# Mutating an antibody Fv against a Bacteroidota metal-binding protein

The target was a metal-binding protein from Bacteroidota, or possibly one domain of it.

Target sequence: MIKHIDIDDVALHQKIKQKEIVYGGNHNLKIYGTLQCKSGKRMKRENRVFFKTIEQAKKNGYRPCGHCLRADYKNWKNGLV

Starting Fv, numbered sequentially along each chain: VH: QVQLVQSGAEVKKPGSSVKVSCKASGGIIFKQGISWVRQAPGQGLEWMGWIYQLFLVDNYAQKFQGRVIITADESSNTAYMELNSLKSEDTAVYYCAKDQEEIDVDPDTYPPGGFDIWGQGTMVTVSS VL: DIVLTQTPLSLPVSLGDQASISCRSSQSIDDDDGDNLLHWYLQKPGQSPKLLIYKASKRASGVPDRFSGSGSGTDFTLKISRVEAEDLGVYFCSQEDSSSKSTFGAGTKLELK

Co-folded model of the target and the binder:
């Protein structure tokens, strides 16, 4: 898990290009989502974190976003994942 | 304050391509969501797609998928929209528009959204 | 894609009238958070669109308080308490979905009787 405040924009862009970062998340809400998410692209640096995999996000106690990962969120909410 | 200045009007033949530019000042296109929206004469607004270059993400309206390419050049602080295989129905004013940003310290508040800054528009005329 | 249906398509008014414009979405827009990414724009003749209302009810910078937005789920309304000459033009609603794709309504032309 990488905090946005701990990485500069050049390094961040390179890690996304290399697929070392694939998902974003909100540190305070413990929600992960896609980098295309309407909320994630506008989130402030101090709230944003990054993950390589869904498994990494889940290990850190993050739940799927109810907007951009709606199917996964419904399964999580119902206790299936 | 961000301003978006677009390239000049173009006249094209059917089957050709057009590439419209959108240069930002007072902001950094690399870190901003940029959409392209068109308007045919006497018609409504039609969202075409967007890019967010920092995250290497884009998305397109299904109608334009495979025909439109949206890019950005960090060094020139300029976004581009290229539309291929032009038809007379593509005659329109093409706008670039920037997502509204809000600095919000409340962790439960999502960004506001909406296009707060628009380019002046670029008329593209496709005629035989 | 989410379809936005605006009514009416044309709204003739006299100056000083109250005006009301409806936007209905084909799917519920983000009710769980209470934040609806439903926006309103005004386009005056020969101009670029201008953001009026964002998140269904919040006025953009410099927008007079005679403009108000309301609604949630699928039904949204823009109201103008007293129409002024500078309010004439075409009003568009728009929404942004979870994958940052946007759609616009067809527009409502506010015009003098």
């Amino acid at each position: 898990m990488i905090k946005h405040i701990d990485i500069d924009d050049v390094a961040l862009h390179q890690k996304i290009k290399q697929k070392e970062i694939v998902y974003g998340g909100n540190h305070n809400l413990k929600i992960y989502g896609t980098l295309q998410c309407k909320s994630g692209k506008r989130m402030k640096r101090e709230n944003r974190v990054f993950f390589k995999t869904i498994e990494q996000a889940k290990k850190n106690g993050y739940r799927p976003c109810g907007h951009c990962l709606r199917a996964d969120y419904k399964n999580w909410k119902n206790g299936l994942v | 304050q961000v301003q978006l200045v677009q390239s000049g009007a173009e006249v094209k033949k059917p089957g050709s391509s057009v590439k419209v530019s959108c240069k930002a000042s007072g902001g950094i296109i690399f870190k901003q969501g940029i959409s392209w929206v068109r308007q045919a004469p006497g018609q409504g607004l039609e969202w075409m797609g967007w890019i967010y270059q920092l995250f290497l993400v884009d998305n397109y309206a299904q109608k334009f998928q495979g025909r439109v390419i949206i890019t950005a050049d960090e060094s020139s602080n300029t976004a581009y929209m290229e539309l291929n295989s032009l038809k007379s129905e593509d005659t329109a004013v093409y706008y670039c528009a920037k997502d509204q940003e809000e600095i919000d310290v409340d962790p439960d508040t999502y960004p506001p959204g909406g296009f707060d800054i628009w380019g002046q528009g670029t008329m593209v005329t496709v005629s035989s | 894609d989410i379809v936005l249906t605006q009514t009416p398509l044309s709204l003739p008014v006299s100056l000083g009238d109250q005006a009301s414009i409806s936007c209905r979405s084909s799917q519920s827009i983000d009710d769980d958070d209470g934040d609806n990414l439903l926006h309103w724009y005004l386009q005056k003749p020969g101009q670029s669109p201008k953001l009026l209302i964002y998140k269904a009810s919040k006025r953009a910078s410099g927008v007079p308080d005679r403009f108000s937005g309301s609604g949630s789920g699928t039904d949204f309304t823009l109201k103008i308490s007293r129409v002024e000459a500078e309010d004439l033009g075409v009003y568009f609603c728009s929404q942004e979905d979870s994958s940052s794709k946007s759609t616009f309504g067809a527009g409502t032309k506010l015009e003098l009787k």

All structures and effects on binding here are a model's predictions, presumably reasonable but never measured.

## Design 1: light-chain L37->W/E96->V/S100->K

Light-chain L37 and E96 rested against target K38, and E96 formed salt bridges with target K41 and R42. Light-chain S100 touched K41 and hydrogen-bonded to the target backbone at Q36 and K38.

This design was far less likely to bind, by the model, and was discarded. It had no reliable pose, but removing an acid and adding a lysine beside three basic residues probably created repulsion.

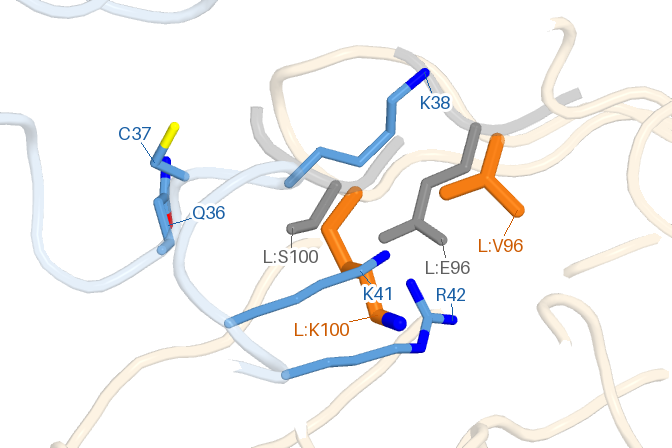
Light-chain S100->K/E96->V near target Q36, K38, K41 and R42, with old side chains gray, new ones orange and target residues blue. Only one of the repeated predictions is pictured each time, with dashes for its possible hydrogen bonds; only those that persist from model to model count as bonds in the text.

## Design 2: heavy-chain P111->D and light-chain D33->Y

Heavy-chain P111 lay against target R42, while light-chain D33 only grazed target H67.

The pair was predicted to bind more tightly and became the working design. Y33 packed against target L29 and S39, whereas D111 made no consistent contact, and light-chain S98 lost its hydrogen bond to H67. The added aromatic surface may explain the gain, though neither mutation was tested alone.

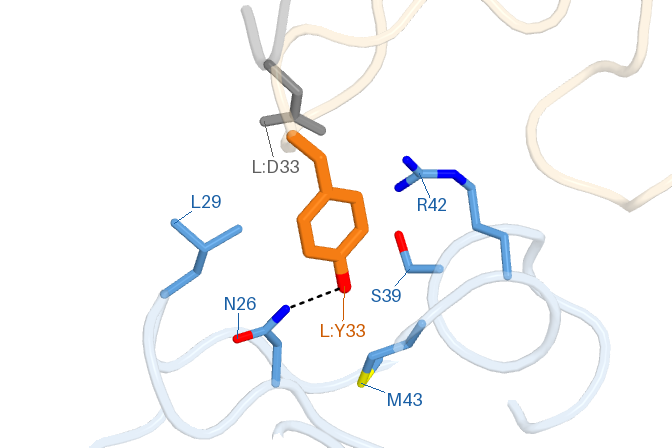
Light-chain D33->Y near target L29 and S39, with the old binder overlaid on the new pose.

## Design 3: heavy-chain L54->Q/F55->L and light-chain D31->I

In heavy-chain CDR-H2, L54 packed against target helix residues D9, L12 and H13, and F55 against target I16, L35, R48 and F50. Light-chain D31 brushed target K38.

The result was far inferior by the score and was dropped. Q54 kept only a backbone hydrogen bond to H13, L55 touched only F50, and I31 met target H67. The pose moved, breaking the salt bridge between heavy-chain K31 and D9. Weakening two neighboring hydrophobic contacts may have loosened the loop.

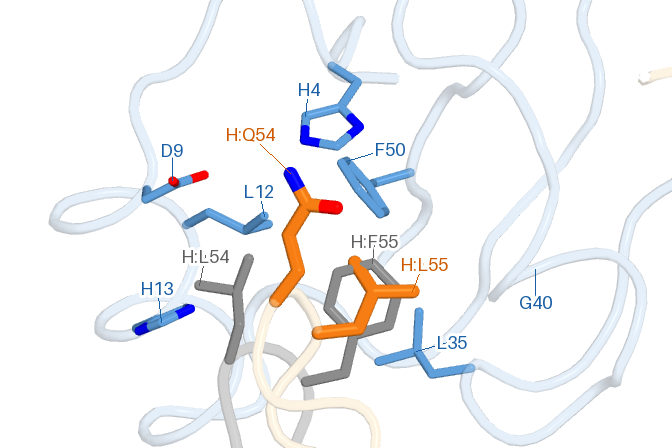
Heavy-chain L54->Q/F55->L near target D9, L12, H13, L35 and F50.

## Design 4: heavy-chain F55->L/L56->M

Beside F55 and its largely hydrophobic patch, heavy-chain L56 lay along target H13, I16 and K17.

These mutations were expected to hurt greatly and were not kept. M56 preserved all three contacts, but L55 again reached only F50. The Fv shifted toward target K44 and lost hydrogen bonds to target Q36. Even conservative replacements, made together, apparently disturbed the fit.

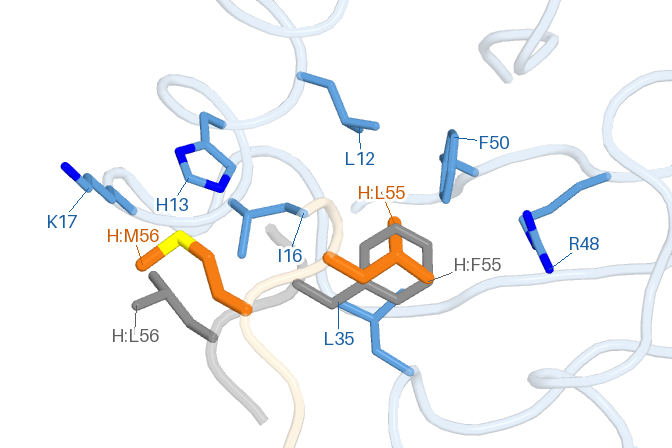
Heavy-chain F55->L/L56->M near target H13, I16, K17, L35 and F50.

## Design 5: heavy-chain L54->V/L56->M

Both heavy-chain leucines leaned on the target helix, L54 around D9 to H13 and L56 around H13 to K17.

Binding was predicted to be much weaker, so the working design stood. The model could not place the Fv with confidence. Valine may have been too short, but L56->M, shared with design 4, was also a suspect.

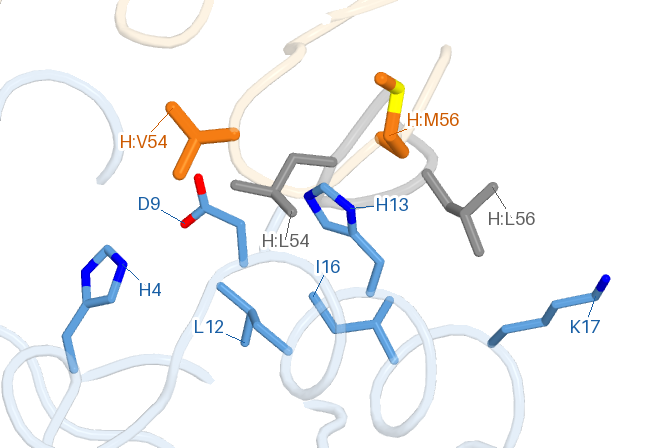
Heavy-chain L54->V/L56->M beside target D9, L12, H13, I16 and K17.

## Design 6: heavy-chain K31->R and light-chain S98->A

Heavy-chain K31 formed a salt bridge with target D9. Light-chain S98, in CDR-L3, touched target H67 and made a backbone-to-backbone hydrogen bond with target K38.

By the score, the design was about level, and it was not adopted. R31 kept the salt bridge and A98 kept both contacts. Arginine preserves the charge, and a backbone bond needs no serine hydroxyl, which probably explained the tolerance.

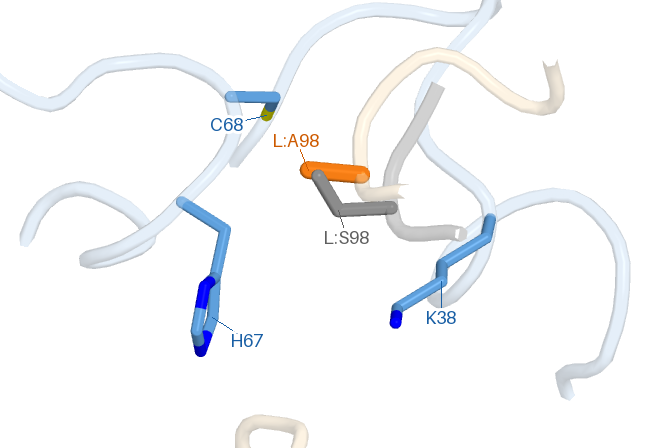
Light-chain S98->A near target K38, H67 and C68.

## Design 7: heavy-chain F55->N and light-chain L37->M/S100->L

Heavy-chain F55 covered the patch around target I16, L35 and F50. Light-chain L37 touched target K38, and S100 hydrogen-bonded to the backbone of target Q36.

The model rated this design much less likely to bind, and it was set aside. No dependable pose emerged. Asparagine is small and polar for that patch, and leucine lacks the serine's hydroxyl, so either could have contributed.

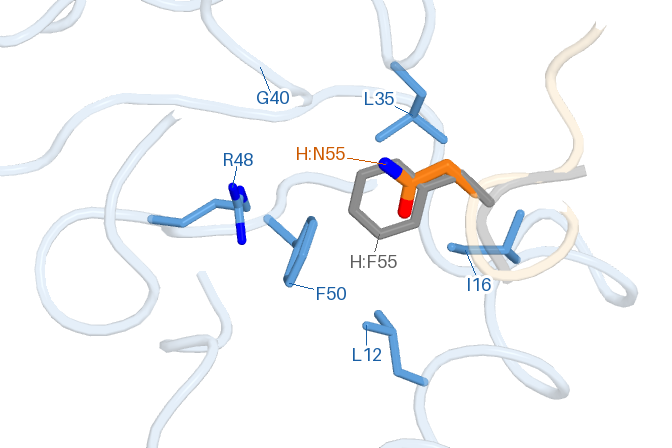
Heavy-chain F55->N near target I16, L35, R48 and F50.

## Design 8: heavy-chain F30->Y/L54->I

Heavy-chain F30 and L54 both packed against target H13, with L54 also bonding to it through the backbone and touching target D9 and L12.

Predicted binding weakened sharply, and neither mutation was kept. Y30 only skimmed D9, and I54 retained D9 alone, so both lost H13. Isoleucine branches closer to the backbone than leucine and may have fitted the helix poorly, although the tyrosine could share the blame.

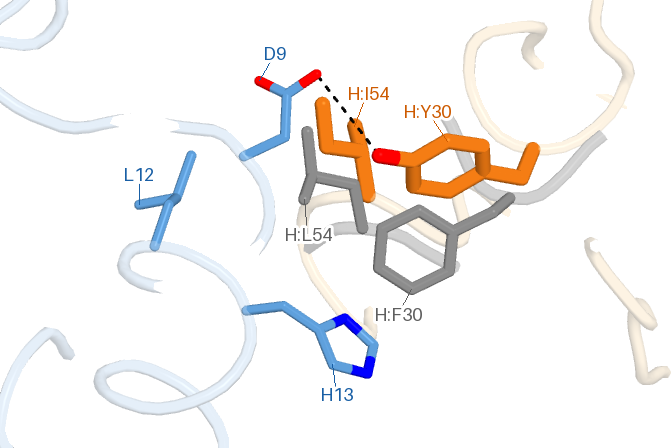
Heavy-chain F30->Y/L54->I near target D9, L12 and H13.

## Design 9: light-chain L37->D/S99->M

Light-chain L37, in CDR-L1, sat against target K38, and S99 had only a glancing contact with target Q36.

This combination was superior by the score and became the working design. D37 formed salt bridges with K38 and target R42, while M99 packed against Q36 and target C68. Heavy-chain P112 also gained a backbone hydrogen bond to R42. Matching the target's positive charge and extending a short side chain could both have helped.

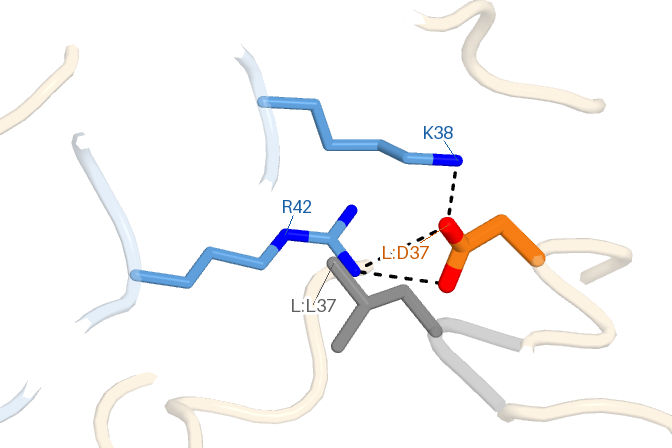
Light-chain L37->D near target K38 and R42.

## Design 10: heavy-chain D108->S and light-chain D97->G

Heavy-chain D108, in CDR-H3, hydrogen-bonded to target N28, while light-chain D97 scarcely reached target K38.

Predicted binding was essentially unchanged, and so was the working design. S108 gave up the bond and grazed target N47, and G97 stayed marginal. These two acids seemed to contribute little.

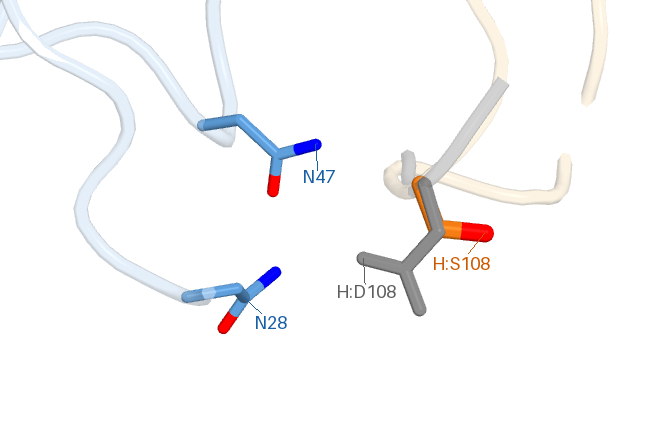
Heavy-chain D108->S near target N28 and N47.

## Design 11: heavy-chain G33->E/E101->D and light-chain S98->P

Neither heavy-chain G33 nor E101 had a lasting target contact. Light-chain S98 still held the backbone of target K38 and touched target H67.

The design was predicted to bind far more tightly and took over as the working design. E33 formed salt bridges with target K41 and R42, while heavy-chain D99 lost its own to K41. P98 kept the serine's contacts and added packing on K38, and D101 made no consistent contact. The new acid and a stiffer light-chain loop were plausible causes, but could not be separated.

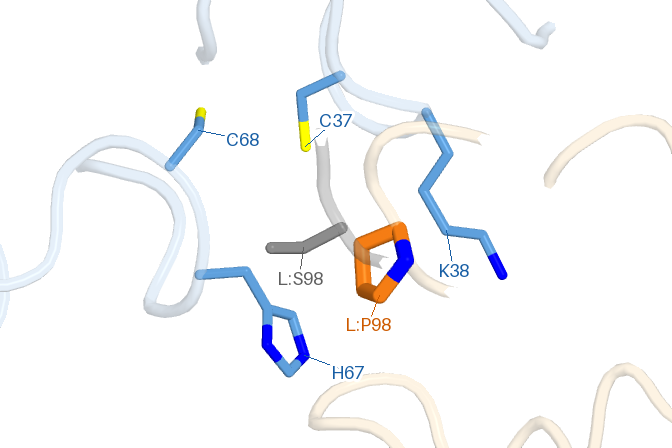
Light-chain S98->P near target K38 and H67.

## Design 12: heavy-chain Y110->D and light-chain P98->E

Heavy-chain Y110 now spread across target N26, L29, K38, S39, R42 and M43. Light-chain P98 packed against K38 and target H67.

The changes were expected to hurt and were rejected. D110 made just one hydrogen bond, to target N47. E98 kept the backbone bond to K38 but traded packing there for target C68, and heavy-chain E33 lost its bridge to R42. Extra negative charge apparently could not replace the rings' packing.

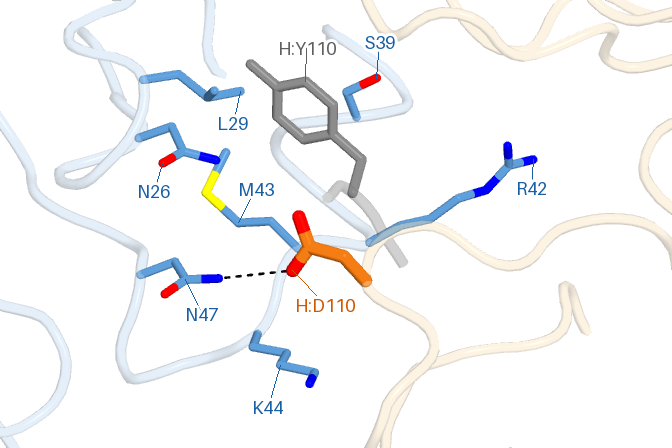
Heavy-chain Y110->D near target N26, L29, S39, R42, M43 and N47.

## Design 13: heavy-chain L56->V and light-chain D32->F

Heavy-chain L56 contacted target H13, I16 and K17. Light-chain D32 packed against target H67 and bonded to it through the backbone.

This design was less likely to bind, by the model, and went no further. Both new residues kept those contacts, and F32 added target G66, so the local packing did not explain the decline. Elsewhere, heavy-chain E33 lost its bridge to target R42, hinting at a subtle change in fit.

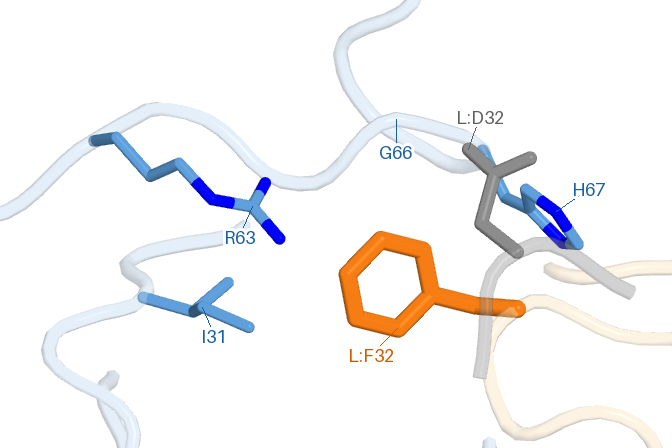
Light-chain D32->F near target G66 and H67.

## Design 14: heavy-chain L56->D/D111->N

Heavy-chain L56 supplied hydrophobic contact with target I16. By now heavy-chain D111 packed against target R42 and M43, with a backbone-to-backbone bond to R42.

The pair proved inferior by the score and was dropped. D56 kept target H13 and K17 but lost I16, and N111 retained only packing on R42. Aspartate probably suited I16 poorly, while the neutral asparagine may have been less attracted to R42.

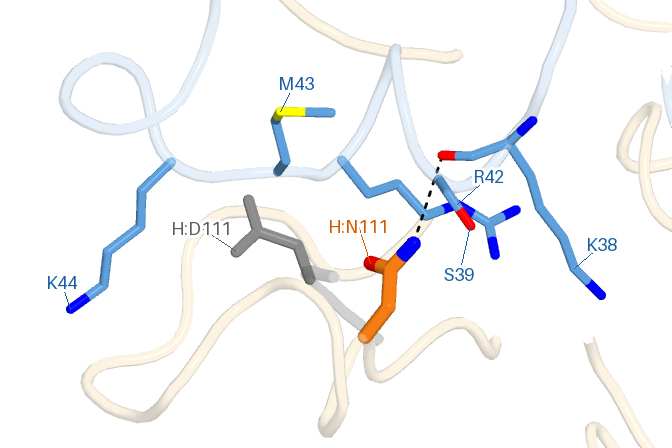
Heavy-chain D111->N near target R42 and M43.

## Design 15: heavy-chain Y110->E/D111->S and light-chain D37->I

Heavy-chain Y110 and D111 together covered target R42 and M43, with Y110 reaching several neighbors. Light-chain D37 formed a salt bridge with target K38.

Weaker binding was predicted, leaving the working design in place. E110 hydrogen-bonded to target N26 and N47 but packed only on M43. S111 and I37 hardly reached their former partners. The new hydrogen bonds seemingly did not offset the lost packing and salt bridge.

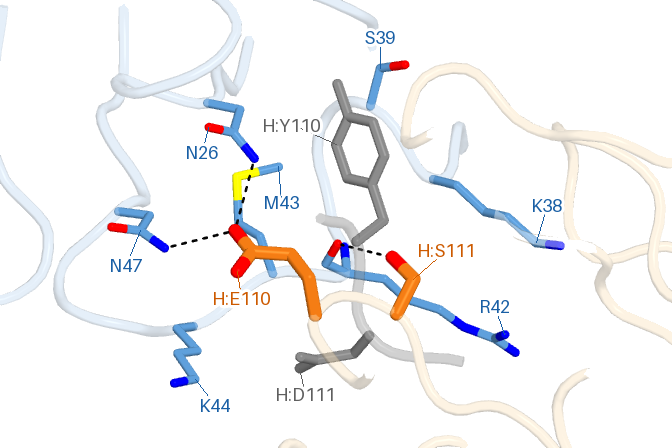
Heavy-chain Y110->E/D111->S near target N26, R42, M43 and N47.

## Design 16: heavy-chain F30->Q and light-chain D32->N

Heavy-chain F30 rested on target H13, and light-chain D32 on target H67.

By the model, these mutations made binding less likely, and they were not retained. Q30 hydrogen-bonded to target D9, while heavy-chain K31 lost its salt bridge there. N32 bonded to the backbone of target G66. Both histidine contacts were gone, and the replacement bonds were probably worth less.

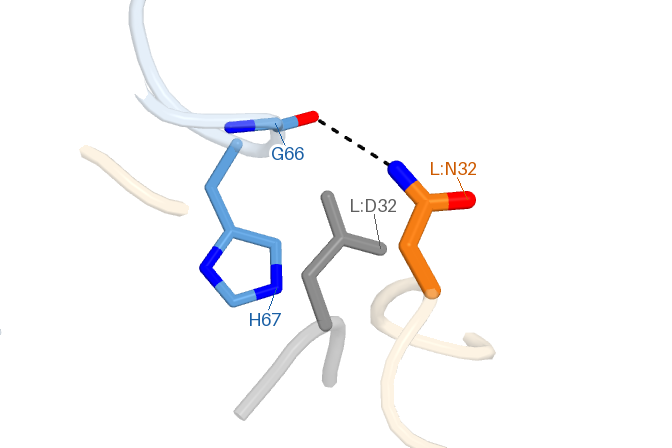
Light-chain D32->N near target G66 and H67.

## Design 17: heavy-chain F55->L/D99->S/V105->I

Heavy-chain F55 now touched target K41 as well as I16, L35, R48 and F50. Heavy-chain D99 paired with target R42, and V105 had no stable contact.

The mutations were expected neither to help nor to hurt appreciably, and were not carried forward. L55 held I16, K41 and F50, while S99 and I105 only brushed R42 and target K44, respectively. New hydrogen bonds elsewhere, to target R48, K44 and N28, may have compensated. Leucine was thus tolerable at 55 in this setting, so it could not simply be blamed for designs 3 and 4.

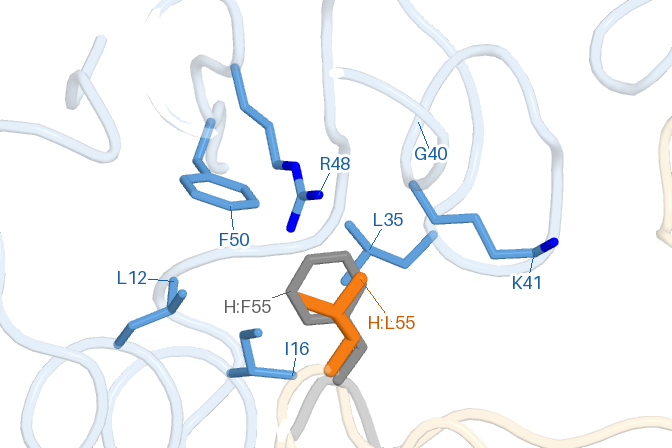
Heavy-chain F55->L near target I16, L35, K41, R48 and F50.

## Design 18: heavy-chain F55->W/E102->D/Y110->E

Heavy-chain F55 occupied the patch around target F50, E102 touched target K44, and Y110 spanned the surface around target S39 and M43.

This design was predicted to bind much more weakly and was discarded. W55 kept all of the phenylalanine's partners, but D102 lost K44, and E110 made only a backbone bond with M43. The pose shifted, and heavy-chain Q53 and L54 lost contacts with the target helix. Losing the tyrosine probably contributed, and tryptophan's bulk may have added strain.

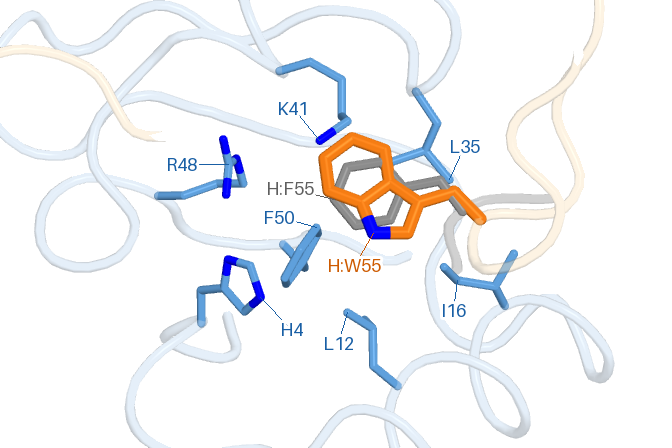
Heavy-chain F55->W near target I16, L35, K41, R48 and F50.

## The final design

Design 11 was the best overall, far superior to the start by the score and with a confidently modelled interface. It carried heavy-chain G33->E/E101->D/P111->D and light-chain D33->Y/L37->D/S98->P/S99->M.

Final sequence: VH: QVQLVQSGAEVKKPGSSVKVSCKASGGIIFKQEISWVRQAPGQGLEWMGWIYQLFLVDNYAQKFQGRVIITADESSNTAYMELNSLKSEDTAVYYCAKDQDEIDVDPDTYDPGGFDIWGQGTMVTVSS VL: DIVLTQTPLSLPVSLGDQASISCRSSQSIDDDYGDNDLHWYLQKPGQSPKLLIYKASKRASGVPDRFSGSGSGTDFTLKISRVEAEDLGVYFCSQEDPMSKSTFGAGTKLELK

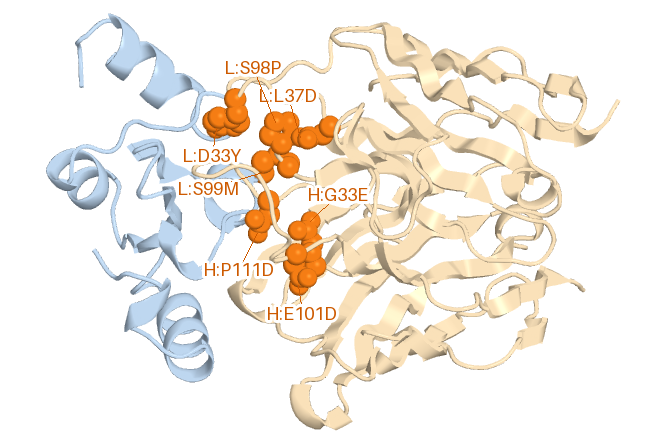
The final complex, with the target pale blue, the binder pale orange and side chains that differ from the start as orange spheres.

## What this target wants from a binder

The predictions favored acids around target K38, K41 and R42. Light-chain D31, D35 and D37 paired with K38, heavy-chain E33 with K41 and R42, and light-chain E96 and heavy-chain D99 with R42. Not every acid seemed necessary, since designs lacking heavy-chain D99 or D108 held level.

They also favored well-fitted hydrophobic side chains on the target helix and its adjoining patch: heavy-chain F30 on H13, leucines at 54 and 56, and phenylalanine at 55, where leucine was tolerated once. Nearby, either lysine or arginine at heavy-chain 31 suited target D9.

Around target M43, the preferred pair was heavy-chain Y110 and D111. From target Q36 to K38 and at H67, the best design used light-chain D32, Y33, P98 and M99, with a small, hydrogen-bonding serine at 100.

The predictions argued against replacing heavy-chain F30, L54 or L56, even conservatively, against trading Y110 for an acid, and against replacing light-chain D32 or putting large side chains at light-chain 100. Because every design combined mutations, these preferences remain inferences from recurring patterns.